Designing a nanobody against Coil containing protein

Target, Coil containing protein: MSEVEKKREKLIGSIEKLTIALDEAKEEYKAFCQENPYEAPKQPTIHELRMMREKLGESKNEEHDKANKAAARRVERNKTIADAKGE

Starting nanobody, numbered sequentially: QVQLVETGGGLVQAGGSLRLSCAASGRTISTYYMAWFRQAPGTEREFVALIYLLGTTKYADSVKGRFVISRDNDKNMAYLQMNSLKSEDTAIYYCGAVELGSGSYYREPSDYAYWGQGTQVTVSS

Predicted starting complex, target first:
């Protein structure tokens, strides 16, 4: 076997070793995530949104009610999706 | 540019065996990762088996212990030996190839540059 071919095999072996290690790490991470899904972020309640806007000192009742309704609808929508997946 | 042609598909009884072949032309496969994927009607193409350049193999959990991927670089061939076949193995089987260093994860169809037209495997119960 030539000196060039020996070096080629060594370099291929080095690349392959790292490629296989990455495959195994990604498969382990996927399995972990399947067993441990991220929790959905907590959505603020209407009261919490009102408190935050009151703190800013520029609160307008109708604008805050619009934002609070949107936040509340998002939380209810996410719960409905989770219930459907959970059965 | 690499052309791939699968052969060896057919109808087989459950519990039986079948050997698929993937003939490559255009370039040697000696620097290519080779894989088998399969697709049943109404489903996405799914990973079956992968063989690295130096002979390490990886398998989907559903076929582990029953299927064996191999390669013969001198003949420019890859193979899939399928044993203990089940009805859920019924699919079109595709051979895929991708050159060393073009990616870092080789379990998705999008990781592969070249595909054959596929060969049908039907397992009757």
């Amino acid at each position: 076997m030539s000196e060039v071919e020996k070096k080629r095999e060594k370099l291929i072996g080095s690349i392959e070793k790292l490629t296989i290690a990455l495959d195994e790490a990604k498969e382990e991470y996927k399995a972990f995530c399947q067993e441990n899904p991220y929790e959905a972020p907590k959505q603020p309640t209407i009261h919490e949104l009102r408190m935050m806007r009151e703190k800013l000192g520029e609160s307008k009742n109708e604008e805050h009610d619009k934002a609070n309704k949107a936040a509340a609808r998002r939380v209810e929508r996410n719960k409905t999706i989770a219930d459907a997946k959970g059965e | 540019q690499v052309q791939l042609v699968e052969t060896g598909g057919g109808l087989v009884q459950a519990g039986g065996s079948l050997r698929l072949s993937c003939a490559a032309s255009g370039r040697t496969i000696s620097t290519y990762y080779m894989a088998w994927f399969r697709q049943a009607p109404g489903t996405e193409r799914e990973f079956v088996a992968l063989i690295y350049l130096l002979g390490t193999t990886k398998y989907a959990d559903s076929v582990k212990g029953r299927f064996v991927i191999s390669r013969d670089n001198d003949k420019n061939m890859a193979y899939l030996q399928m044993n203990s076949l089940k009805s859920e193995d019924t699919a079109i089987y595709y051979c895929g190839a991708v050159e060393l260093g073009s990616g870092s994860y080789y379990r998705e169809p999008s990781d592969y540059a070249y595909w054959g037209q596929g060969t049908q495997v039907t397992v009757s119960s």

All structures and binding outcomes here are computed predictions, not measurements.

1. We begin with p.Tyr52Arg, in CDR2, where the tyrosine lies against target Glu16, Thr19 and Ile20. Versus the template, our best design so far, the variant is probably the weaker binder. No reliable complex emerges; a flexible, charged chain may be a poor replacement for a flat ring.

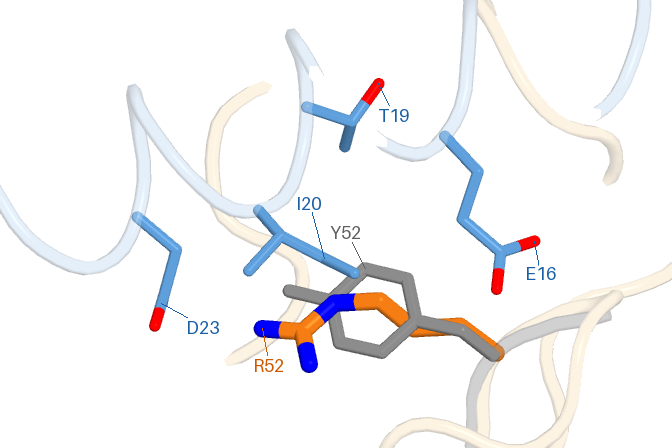
p.Tyr52Arg overlaid on the template pose near target Glu16, Thr19 and Ile20, with the old side chain gray, the new orange and the target blue. Throughout, dashed lines are the polar contacts of just the one model drawn; the text counts only contacts that most of the models share.

2. Next is p.Tyr52Pro + p.Tyr105Phe. Besides Tyr52, this replaces a CDR3 tyrosine that rests on target Lys26 and hydrogen-bonds to Glu27. The pair sharply weakens predicted affinity. The binder finds no convincing placement, and either proline's backbone constraint or the missing hydroxyl at 105 could be responsible.

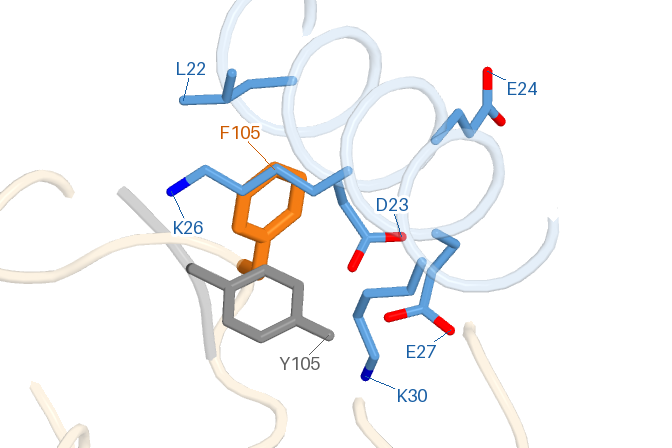
p.Tyr105Phe overlaid on the template pose near target Lys26 and Glu27.

3. In p.Leu53Ile + p.Leu54Phe + p.Gly101Leu, both old leucines make backbone hydrogen bonds to target Glu16, which Leu54 also leans on; Gly101 has no stable contact. The model suggests higher affinity than before, so this becomes the template. The backbone bonds remain, Ile53 reaches target Ile12, Phe54 covers Ile12, Gly13 and Glu16, and Leu101 grazes Ile15. Together they plausibly bury more nonpolar surface.

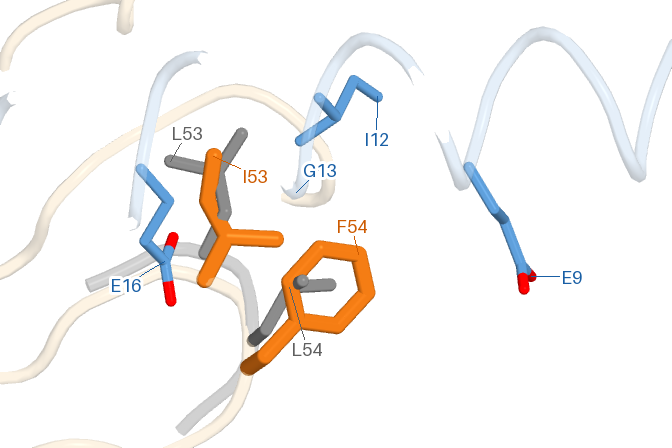
p.Leu53Ile + p.Leu54Phe beside target Ile12, Gly13 and Glu16.

4. With p.Ile53Leu + p.Phe54Leu + p.Arg107Thr, we reverse those CDR2 substitutions and replace an arginine that forms salt bridges with target Asp23 and Glu27. In predicted binding, the template has a large advantage. No dependable complex forms, perhaps because nonpolar coverage and charge pairing go together.

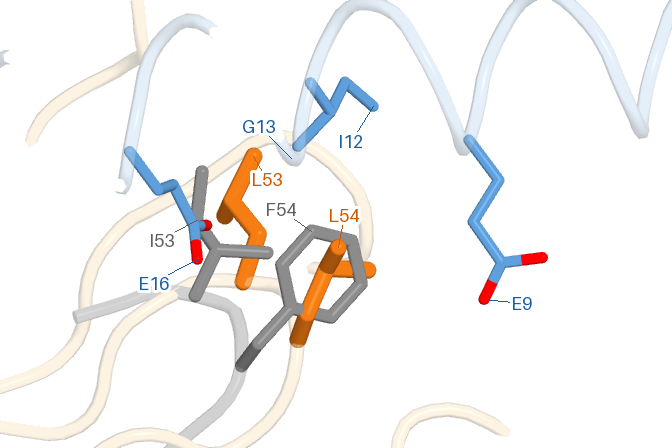
p.Ile53Leu + p.Phe54Leu beside target Ile12, Gly13 and Glu16.

5. Now consider p.Tyr52Lys + p.Lys58Leu + p.Tyr105Arg. Binder Tyr52 covers the helix around target Ile20, Lys58 pairs with target Glu24, and Tyr105 hydrogen-bonds to target Glu27 and Lys30. The variant is probably a much weaker binder than the template. Its placement is uncertain, and we cannot separate losing the rings from losing the salt bridge.

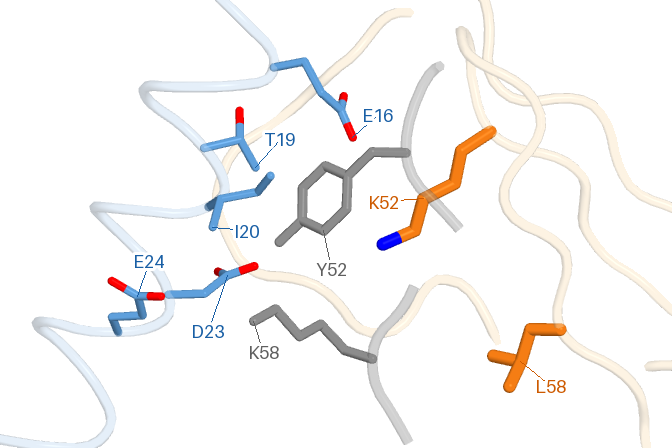
p.Tyr52Lys + p.Lys58Leu near target Glu16, Ile20 and Glu24.

6. In CDR1, p.Tyr33Trp enlarges a ring that sits on target Thr19. This weakens predicted affinity. Tryptophan keeps that contact and hydrogen-bonds to target Glu16, but the binder shifts. Although contacts form elsewhere, binder Tyr52 leaves Thr19, Phe54 stops lying against Glu16, and Tyr105 loses its Glu27 bond. The extra bulk seems to displace its neighbors.

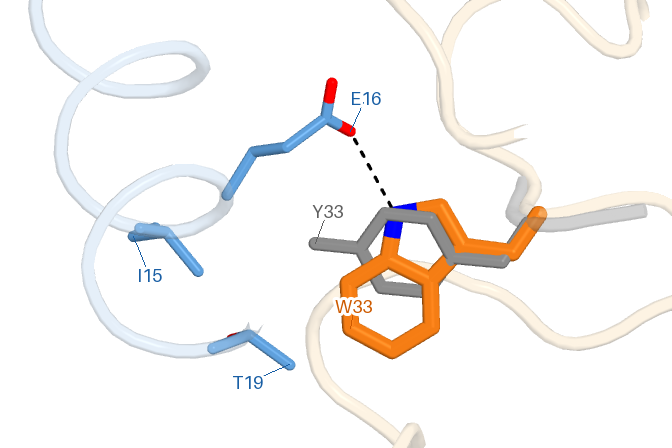
p.Tyr33Trp beside target Ile15, Glu16 and Thr19.

7. The design p.Phe54Leu + p.Tyr105His + p.Arg107Lys changes the ring over target Gly13 and both binder residues bonded to target Glu27. Modeled affinity ends up far lower than before. The binder moves: Leu54 misses Gly13, His105 lies on target Thr19, and Lys107 touches Glu27 without a salt bridge. Similar side chains apparently fail to reproduce the original geometry.

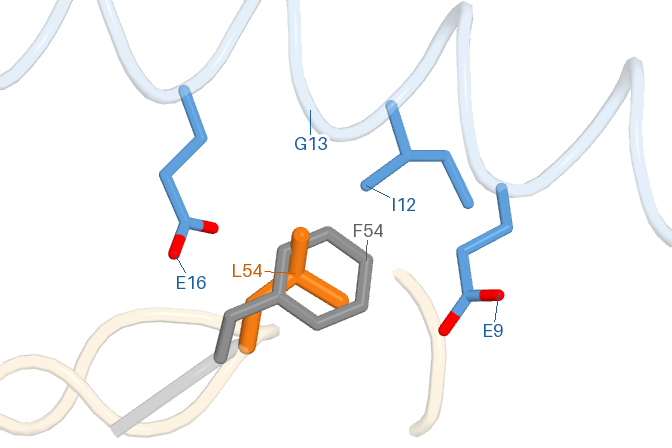
p.Phe54Leu beside target Ile12, Gly13 and Glu16.

8. In CDR3, p.Leu100Phe replaces a leucine nestled against target Ile12 and Ile15. The predicted advantage goes to the variant, our new template. Phenylalanine touches the same isoleucines, while binder Tyr33 and Tyr52 lose target Thr19 and Ile53 loses Ile12. The contacts alone don't explain the gain; the ring may fill this nonpolar patch better.

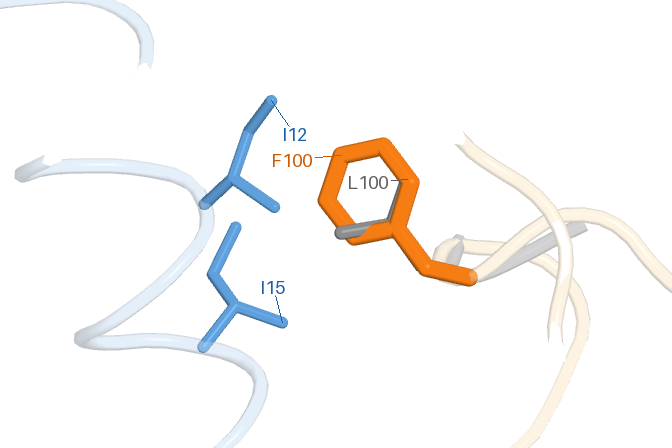
p.Leu100Phe beside target Ile12 and Ile15.

9. In p.Val98Ile + p.Arg107His + p.Glu108Asp, only the old arginine has steady contacts, with target Asp23 and Glu27. The variant is probably about as good a binder as the template, which stays. None of the new residues holds the target, and binder Tyr105 loses its hydrogen bonds. New bonds from Tyr33 to target Thr19 and Tyr52 to target Asp23 may compensate.

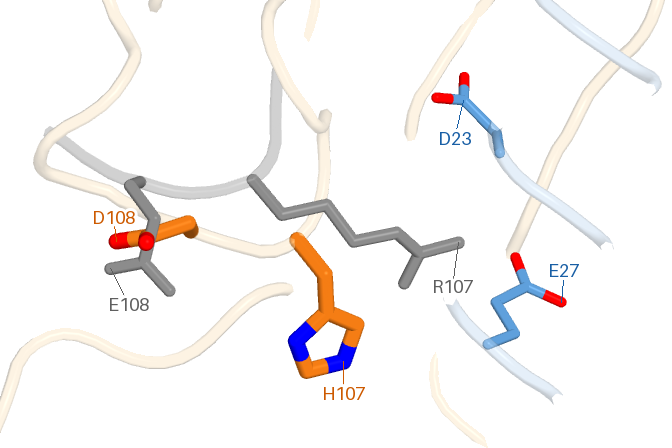
p.Arg107His + p.Glu108Asp near target Asp23 and Glu27.

10. Then comes p.Ile53Tyr + p.Phe54Asn. Both old residues bond to target Glu16 through the backbone, and Phe54 also covers Ile12 and Gly13. The pair weakens predicted affinity. The backbone bonds survive and Tyr53 reaches Ile12, but Asn54 touches only Glu16, and binder Phe100 loses target Ile15. A ring at 53 seemingly cannot replace one at 54.

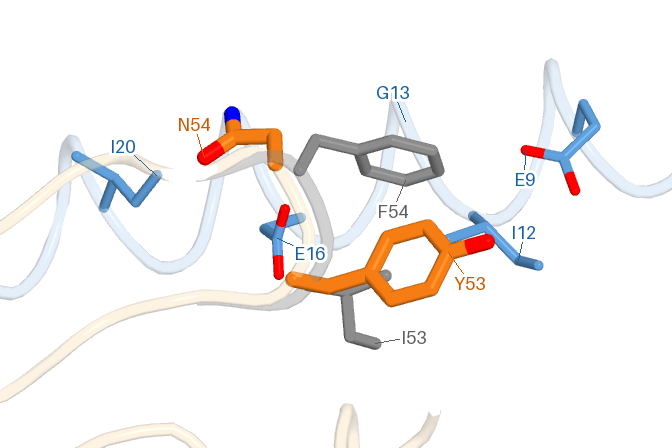
p.Ile53Tyr + p.Phe54Asn beside target Ile12, Gly13 and Glu16.

11. For p.Thr31Gln + p.Leu101Trp + p.Ser104Ile, the threonine skims target Ile12, the leucine contacts Ile15, and the serine brushes Thr19, Leu22 and Lys26. The model leaves affinity roughly where it was, and we keep the template. Gln31 settles on Ile12 and Ile104 on Leu22, while Trp101 has no lasting contact, so gains and losses may cancel.

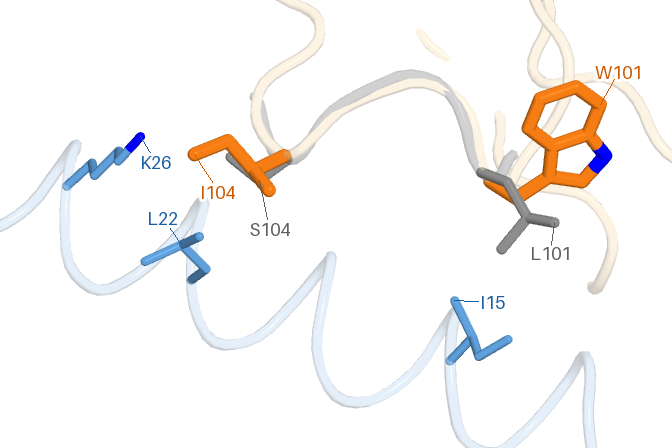
p.Leu101Trp + p.Ser104Ile near target Ile15, Leu22 and Lys26.

12. Take p.Tyr52Phe + p.Phe100Trp + p.Ser104Asp. Binder Tyr52 now contacts target Glu16 and Ile20, Phe100 contacts Ile12 and Ile15, and Ser104 is peripheral. Predicted binding favors the template by a wide margin. Yet both new rings keep those partners, and Asp104 adds packing on target Leu22 and a salt bridge to Lys26. The contacts don't explain this loss.

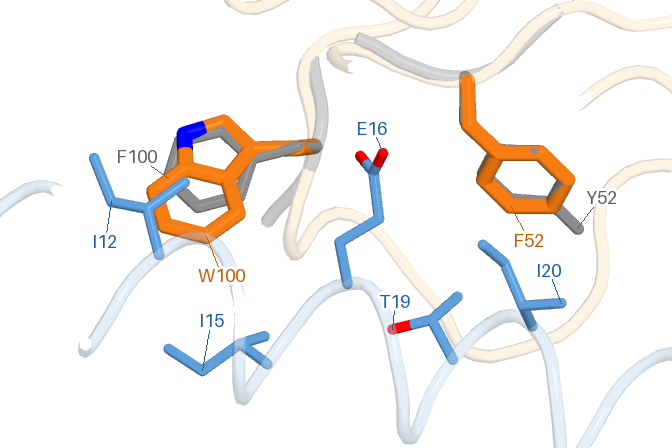
p.Tyr52Phe + p.Phe100Trp near target Ile12, Ile15, Glu16 and Ile20, with the old binder overlaid on the new pose.

13. With p.Ile53Leu + p.Phe100Leu + p.Arg107Tyr, we alter residues touching target Glu16, the Ile12–Ile15 patch and the Asp23–Glu27 pair, respectively. This is probably a weaker binder than the template. The leucines keep those partners, and Tyr107 lies against both acids without salt bridges. Reversing the favorable substitution at 100 likely contributes.

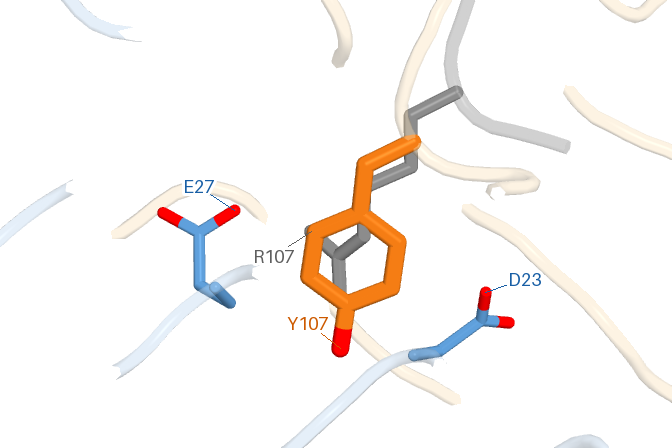
p.Arg107Tyr beside target Asp23 and Glu27.

14. The design p.Tyr52Asn + p.Ile53Ala + p.Ser104Thr shrinks two CDR2 residues at target Glu16 and enlarges the serine near target Lys26. It greatly weakens predicted affinity. No trustworthy complex appears, possibly because the smaller side chains leave CDR2 too little surface against the helix.

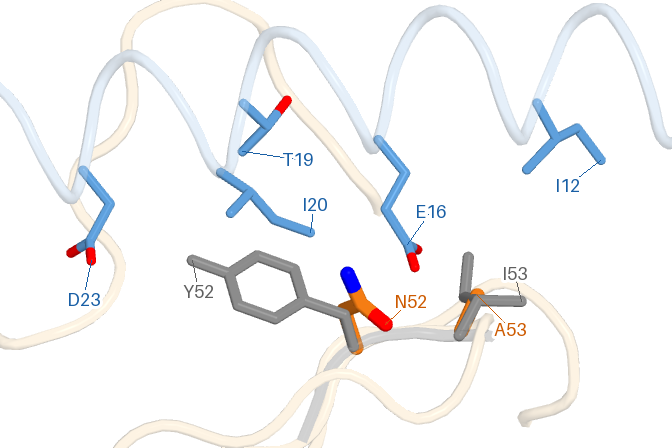
p.Tyr52Asn + p.Ile53Ala overlaid on the template pose near target Glu16 and Ile20.

15. In p.Tyr106His + p.Asp111Glu, the tyrosine rests on target Thr19 and the aspartate makes no steady contact. The model suggests higher affinity, and we carry both substitutions forward. His106 meets target Asp23, hydrogen-bonding through backbone and side chain. Binder Tyr52 also bonds to Asp23, and Ser104 gains a backbone bond to target Lys26, while Arg107 loses its Asp23 bridge and Tyr105 its Lys30 bond. Glu111 stays clear, so histidine is the likelier cause, though never tested alone.

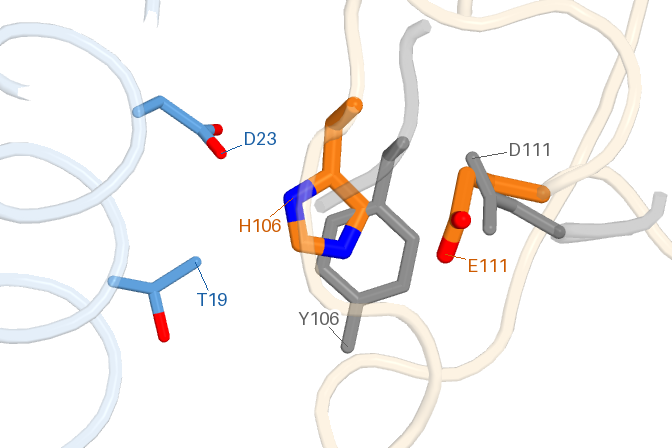
p.Tyr106His + p.Asp111Glu, with target Thr19 and Asp23.

16. Next, p.Tyr105Lys + p.Arg107Lys replaces a ring spanning target Asp23, Lys26, Glu27 and Lys30, and an arginine paired with Glu27. The template holds a large predicted advantage. Lys105 touches only Lys26, Lys107 forms no salt bridge, and binder His106 loses its backbone bond to Asp23. Positive charge apparently cannot replace the ring's broad coverage.

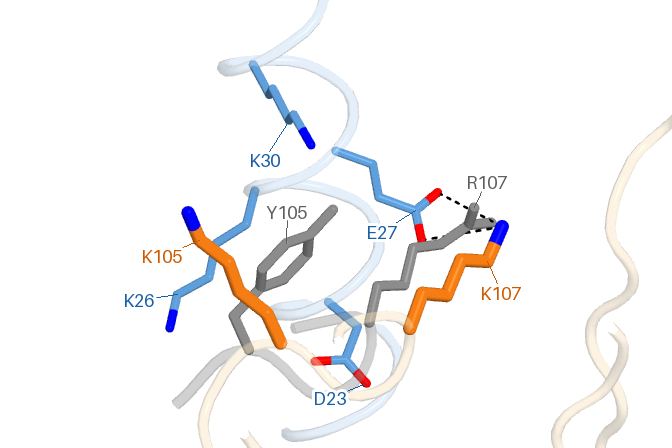
p.Tyr105Lys + p.Arg107Lys near target Asp23, Lys26, Glu27 and Lys30.

17. On its own, p.Val98Ile changes a CDR3 residue with no stable target contact. The variant probably binds about as well as the template, which we retain. Isoleucine makes no steady contact either, so its extra carbon presumably has little to act on.

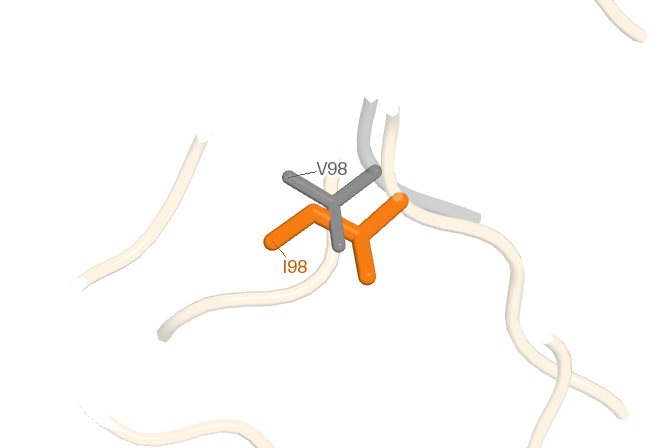
p.Val98Ile, with no target residue close enough to draw.

18. With p.Phe54Ile, we replace just the ring covering target Ile12, Gly13 and Glu16. This greatly weakens predicted affinity. Isoleucine keeps only the Glu16 contacts, although binder Ile53 regains Ile12. Glycine's missing side chain probably leaves a shallow hollow that a flat ring fills better than a branched chain.

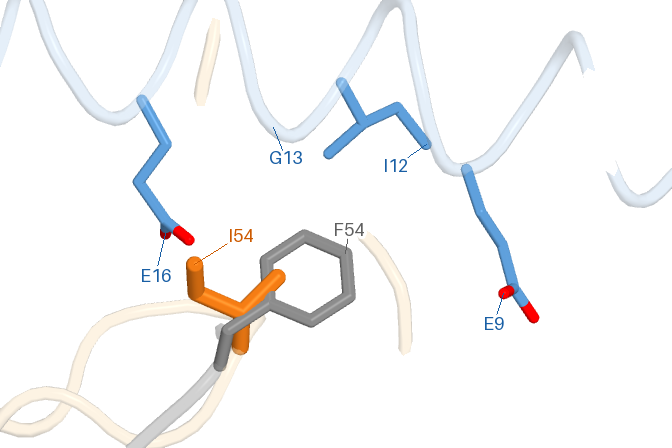
p.Phe54Ile beside target Ile12, Gly13 and Glu16.

19. In p.Leu101Ile + p.Ser104Glu + p.Tyr105Glu, the leucine contacts target Ile15, the serine's backbone bonds to Lys26, and the tyrosine spans Asp23 to Lys30. Modeled affinity is lower than before. Glu104 and Glu105 form salt bridges with target Lys26 and Lys30, respectively, but Glu105 misses Asp23 and Glu27, and Ile101 only grazes Ile15. Exposed charge pairs probably don't repay the lost packing.

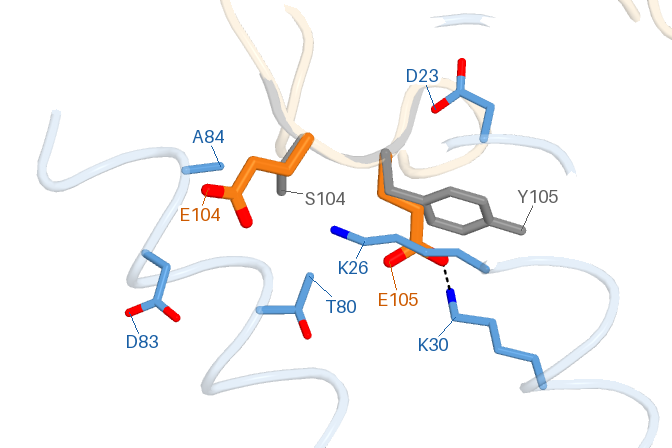
p.Ser104Glu + p.Tyr105Glu near target Lys26 and Lys30, with the old binder overlaid on the new pose.

The best design overall is number 15, carrying p.Leu53Ile + p.Leu54Phe + p.Leu100Phe + p.Gly101Leu + p.Tyr106His + p.Asp111Glu. Its interface is modeled confidently, and it is predicted to bind far better than the starting nanobody.

Final sequence: QVQLVETGGGLVQAGGSLRLSCAASGRTISTYYMAWFRQAPGTEREFVALIYIFGTTKYADSVKGRFVISRDNDKNMAYLQMNSLKSEDTAIYYCGAVEFLSGSYHREPSEYAYWGQGTQVTVSS

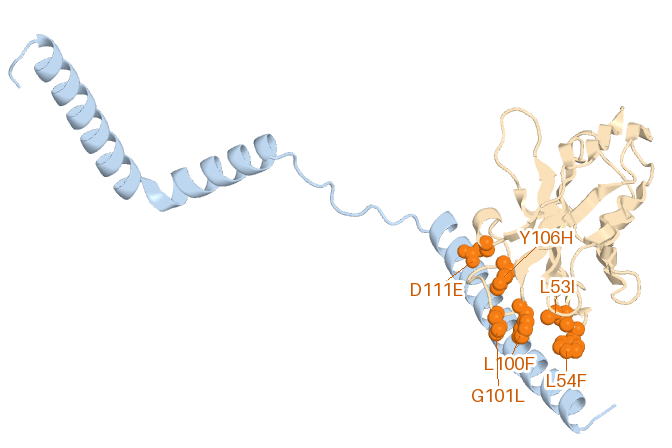
The final complex, target pale blue and binder pale orange, with side chains that differ from the start as orange spheres.

So what does this target want? The predictions favor covering one helical face, from target Ile12 to Lys30. At the nonpolar end, they favor phenylalanine at binder 54, over target Gly13, and at binder 100, over target Ile12 and Ile15. Ile53 and Leu101 accompany these rings, and the CDR2 backbone bonds to target Glu16.

In the middle, they favor binder Tyr33 on target Thr19, and Tyr52 and Thr56 on target Ile20. At the charged end, they favor hydrogen-bonding rings: binder His106 at target Asp23, and Tyr105 across Lys26, Glu27 and Lys30. Binder Lys58 and Arg107 pair with target Glu24 and Glu27, although one design loses the arginine at no clear net cost.

They argue against tryptophan at binder 33, giving up the ring at 54, and trading aromatic coverage for charge. Every design replacing Tyr52 or Tyr105 is predicted to bind less well, though nearly all carry other substitutions too.